User: The target is inosine/xanthosine triphosphatase from an unclassified Clostridium: MKILIGTKNKGKIEGAKRAFEKYFKDVTIEGISVESEVADQPVNDEILQGAKNRVKNLKKYAEENMIEADFFVAMESGITDKFGTWLNLTTVYIENKAEEGAVGFGPAYPIPDRYIDEIRKKELSYVLAKLFESKELKAPQGGIFQLSHGQVTRIDLAEQAFLMALTCFINGGIWK

The starting minibinder is: QKKLTVEDVFENHDKLKKYVKERLKGEDSDIDPDDSSDFRYYVLRAAIKLARRRGDGDERSVDDIDVEDLIDVIRQ

The two are predicted to dock like this:
């Protein structure tokens, strides 16, 4: 089972690997750096659009380099106020060889309203690192690790988002 | 007195990102400038560390940052 993922971020790659390994054997994941074509801090519709753009660019890269894969995947995190409060939302987009696509979300978590303007300019992970006065800025574990006092990592959020999107591919043809 | 500030680095993030992308062009690297989840803060952290390490209060611009040093700090 070969997966191409539209990033070289190790936490995102590990999360995707954990999710696919729950359903498939001999999983190989290769990270490819591709553009999202959205802002560095995606907001609302930009989140899913960024993930879809990464898959589009990933498929183009694979075609140009004659790379074969069973799945093309991407992950994009961003912020949304579409539910009446500001949340961070992790979004995954997956396409198989037949160009059948699925979306999955990881667990969302709240973002303090007073920092939204700064987050839009500087990106969430930077703002959180500054607020916690971290001796190390953003670790691979992500800002959620700091916010959850060690209970949740970026790898956990990625794994859950990929698991959610994978439900469309592991239950036969019920998503026609 | 006029040191390179966090705001100076932030306002020049795209330039610093471009420097890193050009320097890493053609290399097999685990640094991904196109994944902004961690890259923006790595660049900012590295630039601030380099400004503090120099210790002077000159009016240095982002252009004074050595891209080799920046990459070294981004890597750890």
């Amino acid at each position: 089972m070969k997966i191409l993922i539209g990033t070289k971020n190790k936490g995102k790659i590990e999360g995707a690997k954990r999710a696919f390994e729950k359903y498939f054997k001999d999983v190989t994941i290769e990270g490819i750096s591709v553009e999202s074509e959205v802002a560095d801090q995606p907001v609302n519709d930009e989140i899913l659009q960024g993930a879809k753009n990464r898959v589009k660019n990933l498929k183009k890269y694979a075609e140009e380099n004659m790379i074969e894969a069973d799945f093309f995947v991407a992950m994009e995190s961003g912020i949304t106020d579409k539910f009446g409060t500001w949340l961070n939302l992790t979004t995954v987009y997956i396409e198989n060889k037949a160009e059948e696509g699925a979306v999955g979300f990881g667990p969302a978590y709240p973002i303090p309203d007073r920092y939204i303007d700064e987050i839009r300019k500087k990106e969430l992970s930077y703002v959180l690192a500054k607020l916690f006065e971290s001796k190390e800025l953003k670790a691979p574990q992500g800002g959620i690790f700091q916010l959850s006092h060690g209970q949740v990592t970026r790898i956990d959020l990625a794994e859950q988002a990929f698991l959610m999107a994978l439900t469309c591919f592991i239950n036969g043809g019920i998503w026609k | 007195q006029k040191k390179l500030t966090v705001e100076d680095v932030f306002e020049n993030h795209d330039k610093l990102k471009k420097y890193v992308k050009e320097r890493l062009k053609g290399e097999d690297s685990d640094i991904d400038p196109d994944d902004s989840s961690d890259f923006r803060y790595y660049v900012l952290r590295a630039a601030i560390k380099l400004a503090r390490r120099r210790g002077d209060g000159d009016e240095r611009s982002v252009d004074d940052i050595d891209v080799e040093d920046l990459i070294d700090v981004i890597r750890q």

Advisor: Every structure and binding outcome here comes from a computed assessment of the interface, not from measurement.

User: What do D34N and R52K do to the binder?

Advisor: This mutant is more likely to bind, by the model, and becomes the current lead. The starting design has no reliable placement on the target. Now binder loop residue Asn34 hydrogen-bonds to target Ser33, rests against Val34 and Glu35, and makes a backbone hydrogen bond to Arg54. Removing a negative charge beside target Glu35 may help. Lys52, in binder helix 2, makes no lasting contact, but the two effects cannot be separated.

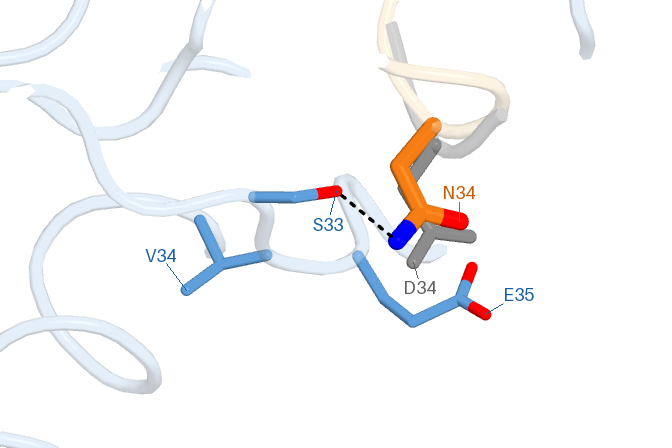
D34N near target Ser33, Val34 and Glu35, with the old side chain gray, the new one orange and target residues blue. Throughout, dashed lines are the polar contacts of just the one model drawn; the discussion ignores those that don't recur across predictions.

User: How about S36Y with S37E?

Advisor: Predicted binding is essentially unchanged, so neither is kept. In binder helix 2, Ser36 hydrogen-bonds to the backbone of target Asp40, whereas Tyr36 lies against Asp40 and Glu123. Binder Glu37 turns serine's hydrogen bond with target Lys12 into a salt bridge. These exchanges may offset each other.

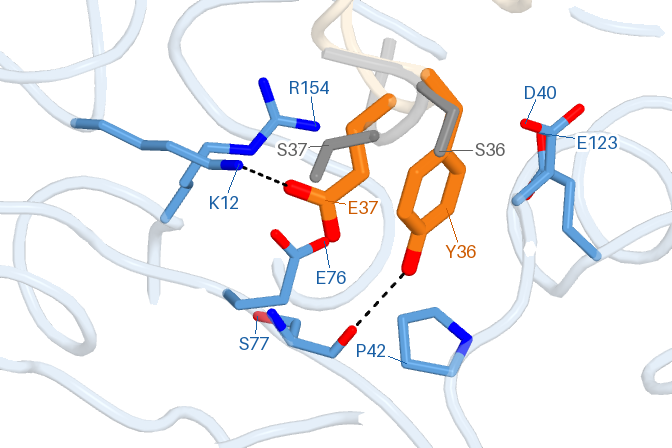
S36Y and S37E with target residues including Lys12, Asp40 and Glu123.

User: What happens with D32Q and Y42P?

Advisor: The pair is predicted to destabilize the complex severely and is dropped. In the current lead, loop residue Asp32 hydrogen-bonds to target Thr7, Ser33 and the backbone of Lys8, while binder Tyr42 touches target Ala139. The mutant cannot be placed with confidence. Glutamine may fit the polar site poorly, and proline may distort helix 2.

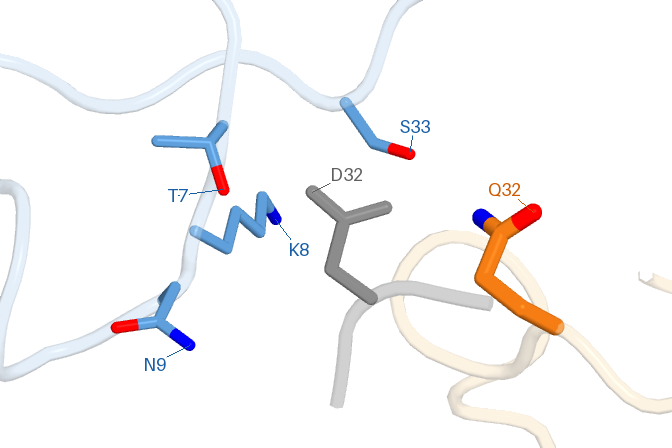
D32Q laid onto the earlier design's pose, near target Thr7, Lys8, Asn9 and Ser33.

User: And D32L alone?

Advisor: It is a large predicted loss, again without a dependable pose, and the current lead stands. Leucine branches like aspartate, but its side chain cannot accept hydrogen bonds from target Thr7, Ser33 or the Lys8 backbone. This suggests that those bonds anchor the binder's loop.

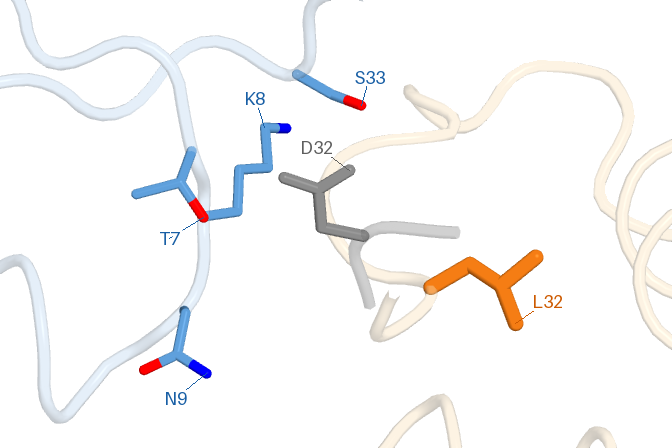
D32L overlaid on the earlier design's pose, beside target Thr7, Lys8, Asn9 and Ser33.

User: What does Y42N do?

Advisor: It gives a predicted gain and is carried forward. Binder Tyr42 sits against target Ala139, which the smaller Asn42 only grazes. Elsewhere, binder Phe10 now meets target Glu133, and binder Arg40 meets target Tyr126. Removing the bulky ring may let the helices settle better, so a smaller local contact need not mean a poorer interface.

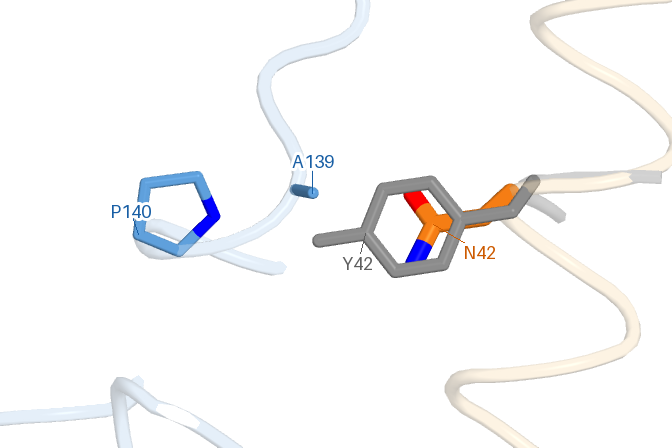
Y42N beside target Ala139 and Pro140.

User: How do S29D and S36H fare?

Advisor: By the model, this mutant is far less likely to bind, so it is set aside. Binder Ser29 only brushes target Lys8, while binder Ser36 touches target Asp40 and hydrogen-bonds to its backbone. With both replaced, no trustworthy pose emerges. The cause is unclear, and bulk at position 36 is a doubtful explanation because tyrosine is tolerated there alongside S37E.

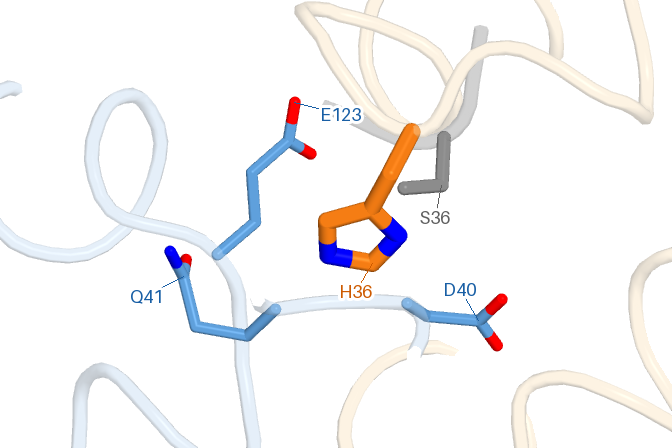
S36H near target Asp40, Gln41 and Glu123.

User: What about D35H with Y41E?

Advisor: That is a predicted loss, and neither is kept. Binder Asp35 has a hydrogen bond to target Thr7 and a salt bridge to Lys12, whereas His35 only touches and hydrogen-bonds to Lys12. Binder Tyr41 lies across target Leu137, Lys138 and Ala139; Glu41 gives that up for a salt bridge to Arg154. Binder Lys17 gains a salt bridge to target Glu123, but binder His13 and Ser36 lose interactions. The new ion pairs apparently cannot repay what is lost.

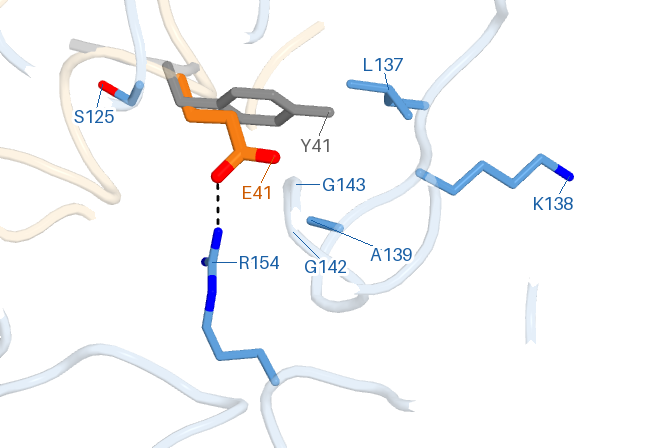
Y41E with target residues including Leu137, Lys138, Ala139 and Arg154.

User: And R40I with Y41F?

Advisor: Together they are predicted to stabilize the complex, and this mutant becomes the current lead. Binder Arg40 salt-bridges to target Glu123, contacts Tyr126 and hydrogen-bonds to the Lys122 backbone; Ile40 merely skims Glu123 and Ser125. Binder Phe41 loses tyrosine's hydrogen bond to the target Lys138 backbone, but keeps the ring's packing and adds Ser125. Target Glu123 pairs with binder Lys17 instead, and binder Ser36 loses its bond to the target Asp40 backbone. Aromatic packing may matter more than the hydroxyl, though neither substitution is tested alone.

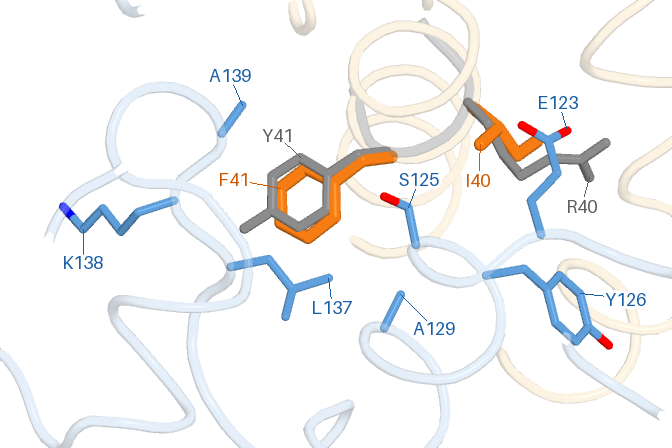
R40I and Y41F with target residues including Glu123, Ser125, Leu137, Lys138 and Ala139.

User: What comes of H13A and S37G?

Advisor: The model makes this mutant more likely to bind, and both are retained. In binder helix 1, Ala13 keeps histidine's contact with target Tyr126 but leaves Lys122, which now forms a salt bridge with binder Asp14. Binder Gly37 preserves serine's backbone hydrogen bond to target Ser125. The smaller residues may allow a closer fit.

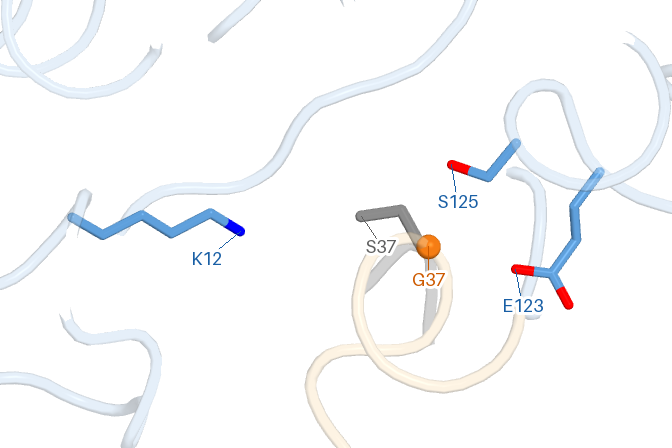
S37G near target Lys12, Glu123 and Ser125.

User: What is the effect of R45M?

Advisor: The prediction stays about level, so Arg45 remains. This binder arginine has no persistent target contact in the current lead, while Met45 reaches target Ala129, and binder Asp38 gains a hydrogen bond to target Asn9. The added contacts bring no clear benefit.

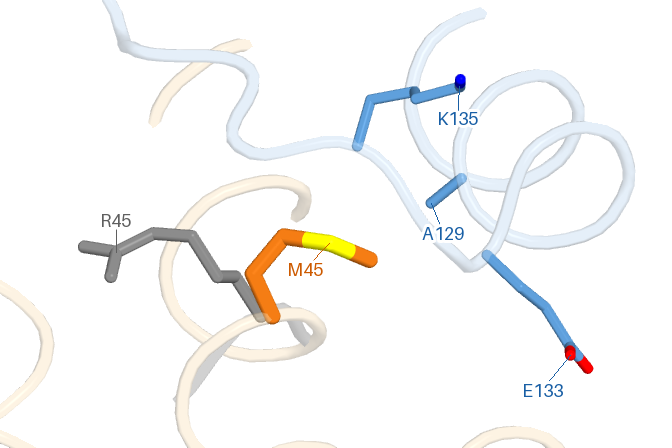
R45M near target Ala129, Glu133 and Lys135.

User: How about S29Y and S36D?

Advisor: They are predicted to destabilize the complex and are discarded. Binder Tyr29 makes a backbone hydrogen bond to target Lys8, which serine hardly reaches. Binder Asp36 still touches target Asp40, but loses serine's hydrogen bond to Glu123 and sits near the similarly charged Glu76. Binder Asp35 also loses its bond to target Thr7. Repulsion in this acidic patch plausibly contributes, despite gains elsewhere.

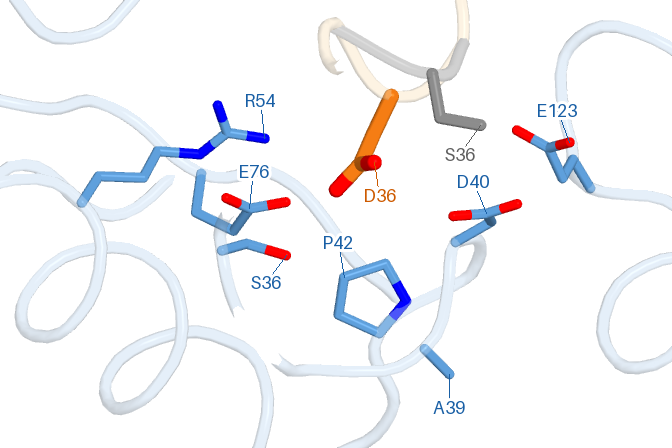
S36D with target residues including Asp40, Glu76 and Glu123.

User: What do F10N and D14L give?

Advisor: A large predicted loss, leaving the current lead in place. Binder Phe10 spreads over target Tyr126, Ala129, Lys130 and Glu133; Asn10 keeps only the Lys130 contact and the backbone hydrogen bond to Tyr126. Binder Leu14 touches target Lys122 but cannot form aspartate's salt bridge, and the bridge from binder Lys52 to target Glu133 also disappears. Losing the ring's broad surface probably matters, although its share is not isolated.

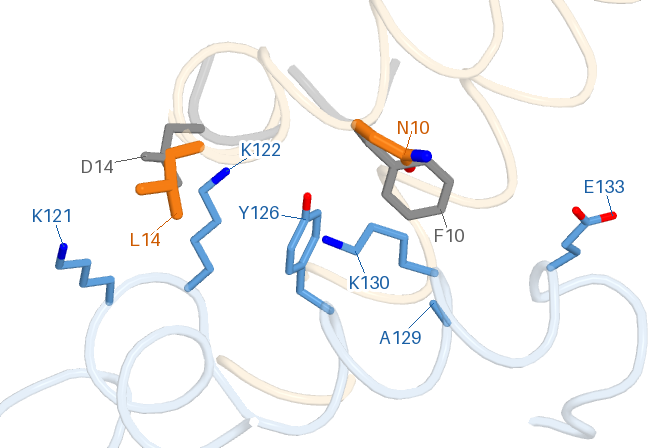
F10N and D14L with target residues including Lys122, Tyr126, Ala129, Lys130 and Glu133.

User: What about D32Q by itself?

Advisor: The mutant is much less likely to bind, by the model, and is not kept. Binder Gln32 still touches target Lys8 and hydrogen-bonds to Ser33, but lacks aspartate's bonds to Thr7 and the Lys8 backbone. New contacts elsewhere do not compensate. As with leucine, the inference is that this site needs a short, negatively charged side chain.

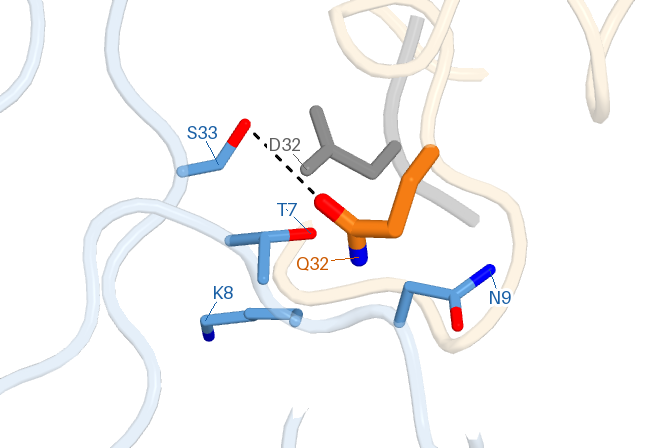
D32Q beside target Thr7, Lys8, Asn9 and Ser33.

User: And F10V combined with D32Q?

Advisor: This pair is predicted to destabilize the complex greatly, so the current lead holds. It removes both the ring lying on the target helix around Tyr126 and the carboxylate bonded to target Thr7 and Ser33, and no reliable pose remains. Since D32Q alone is so damaging, this says little about valine.

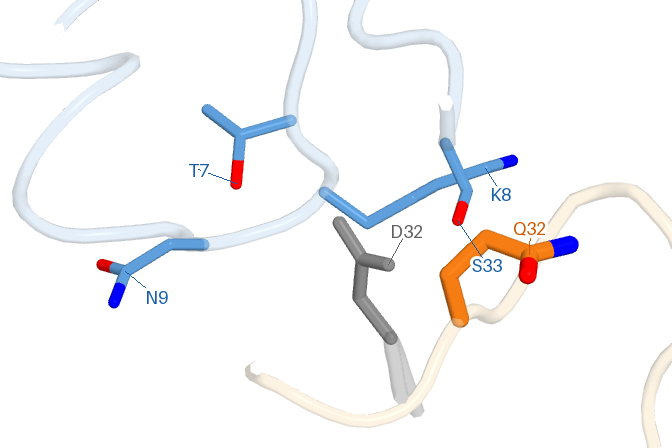
D32Q placed on the earlier design's pose, with target Thr7, Lys8, Asn9 and Ser33.

User: How does D35Q fare?

Advisor: It brings a large predicted loss and is rejected. Binder Asp35 hydrogen-bonds to target Thr7 and Asn9 and salt-bridges to Lys12. Gln35 keeps the Thr7 bond but loses the Asn9 bond and only leans on Lys12. The links from binder Asp14 to target Lys122 and from binder Gly37 to target Ser125 also vanish. A negative charge seems important here, consistent with the mutant containing D35H.

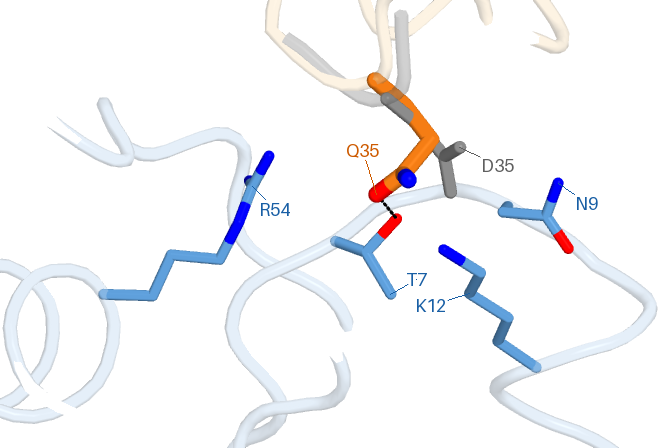
D35Q near target Thr7, Asn9, Lys12 and Arg54.

User: What does V73L do?

Advisor: It is a predicted gain and joins the current lead. Neither valine nor leucine at this position in binder helix 3 keeps contact with the target. Binder Phe41 regains contact with target Ser125, while binder Asp14 loses its salt bridge to target Lys122. The contacts do not explain the gain; a change in the binder's internal packing is one possibility.

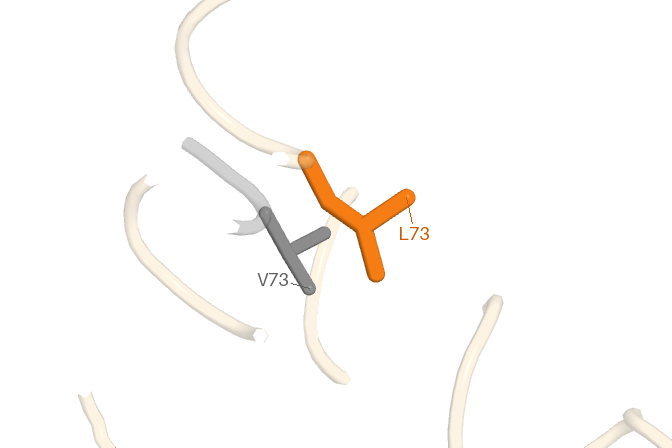
V73L, with no target residue close enough to be drawn.

User: Which design is best overall?

Advisor: The one carrying H13A, D34N, S37G, R40I, Y41F, Y42N, R52K and V73L. By the model, it is far more likely to bind than the start, and its predicted interface is confident.

Its sequence is: QKKLTVEDVFENADKLKKYVKERLKGEDSDIDPNDSGDFIFNVLRAAIKLAKRRGDGDERSVDDIDVEDLIDLIRQ

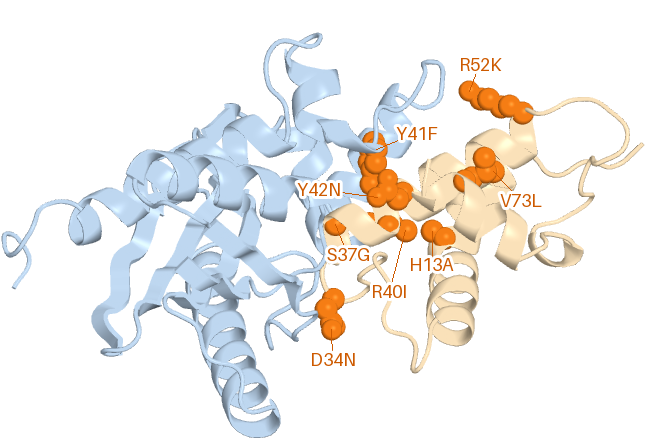
The whole final complex, with the target pale blue, the binder pale orange and side chains that differ from the start as orange spheres.

User: What does this target want from a binder?

Advisor: The predictions favor an acidic loop against the target's lysine-rich stretch. The strongest evidence is for binder Asp32, bonded to target Thr7, Ser33 and the Lys8 backbone, and binder Asp35, bonded to target Thr7, Asn9 and Lys12. Binder Asp28, Asp30 and Asp38 add salt bridges to target Lys8, Lys10 and Arg154 respectively, though they are never varied. Beside target Glu35, neutral Asn34 appears suitable.

They also favor nonpolar side chains on the binder's helices: Phe10, Ala13 and Leu44 around target Tyr126 and Ala129, and Phe41 across target Leu137 to Ala139. Binder Lys17 and Lys52 complement target Glu123 and Glu133. Small residues suit binder positions 13 and 37, asparagine is preferred to tyrosine at 42, and leucine to valine at 73.

Above all, the predictions argue against replacing Asp32 or Asp35, even with polar glutamine. With less certainty, because the substitutions come in pairs, they discourage removing the rings at binder positions 10 and 41, putting proline in helix 2, or placing an acid at position 36 near target Glu76.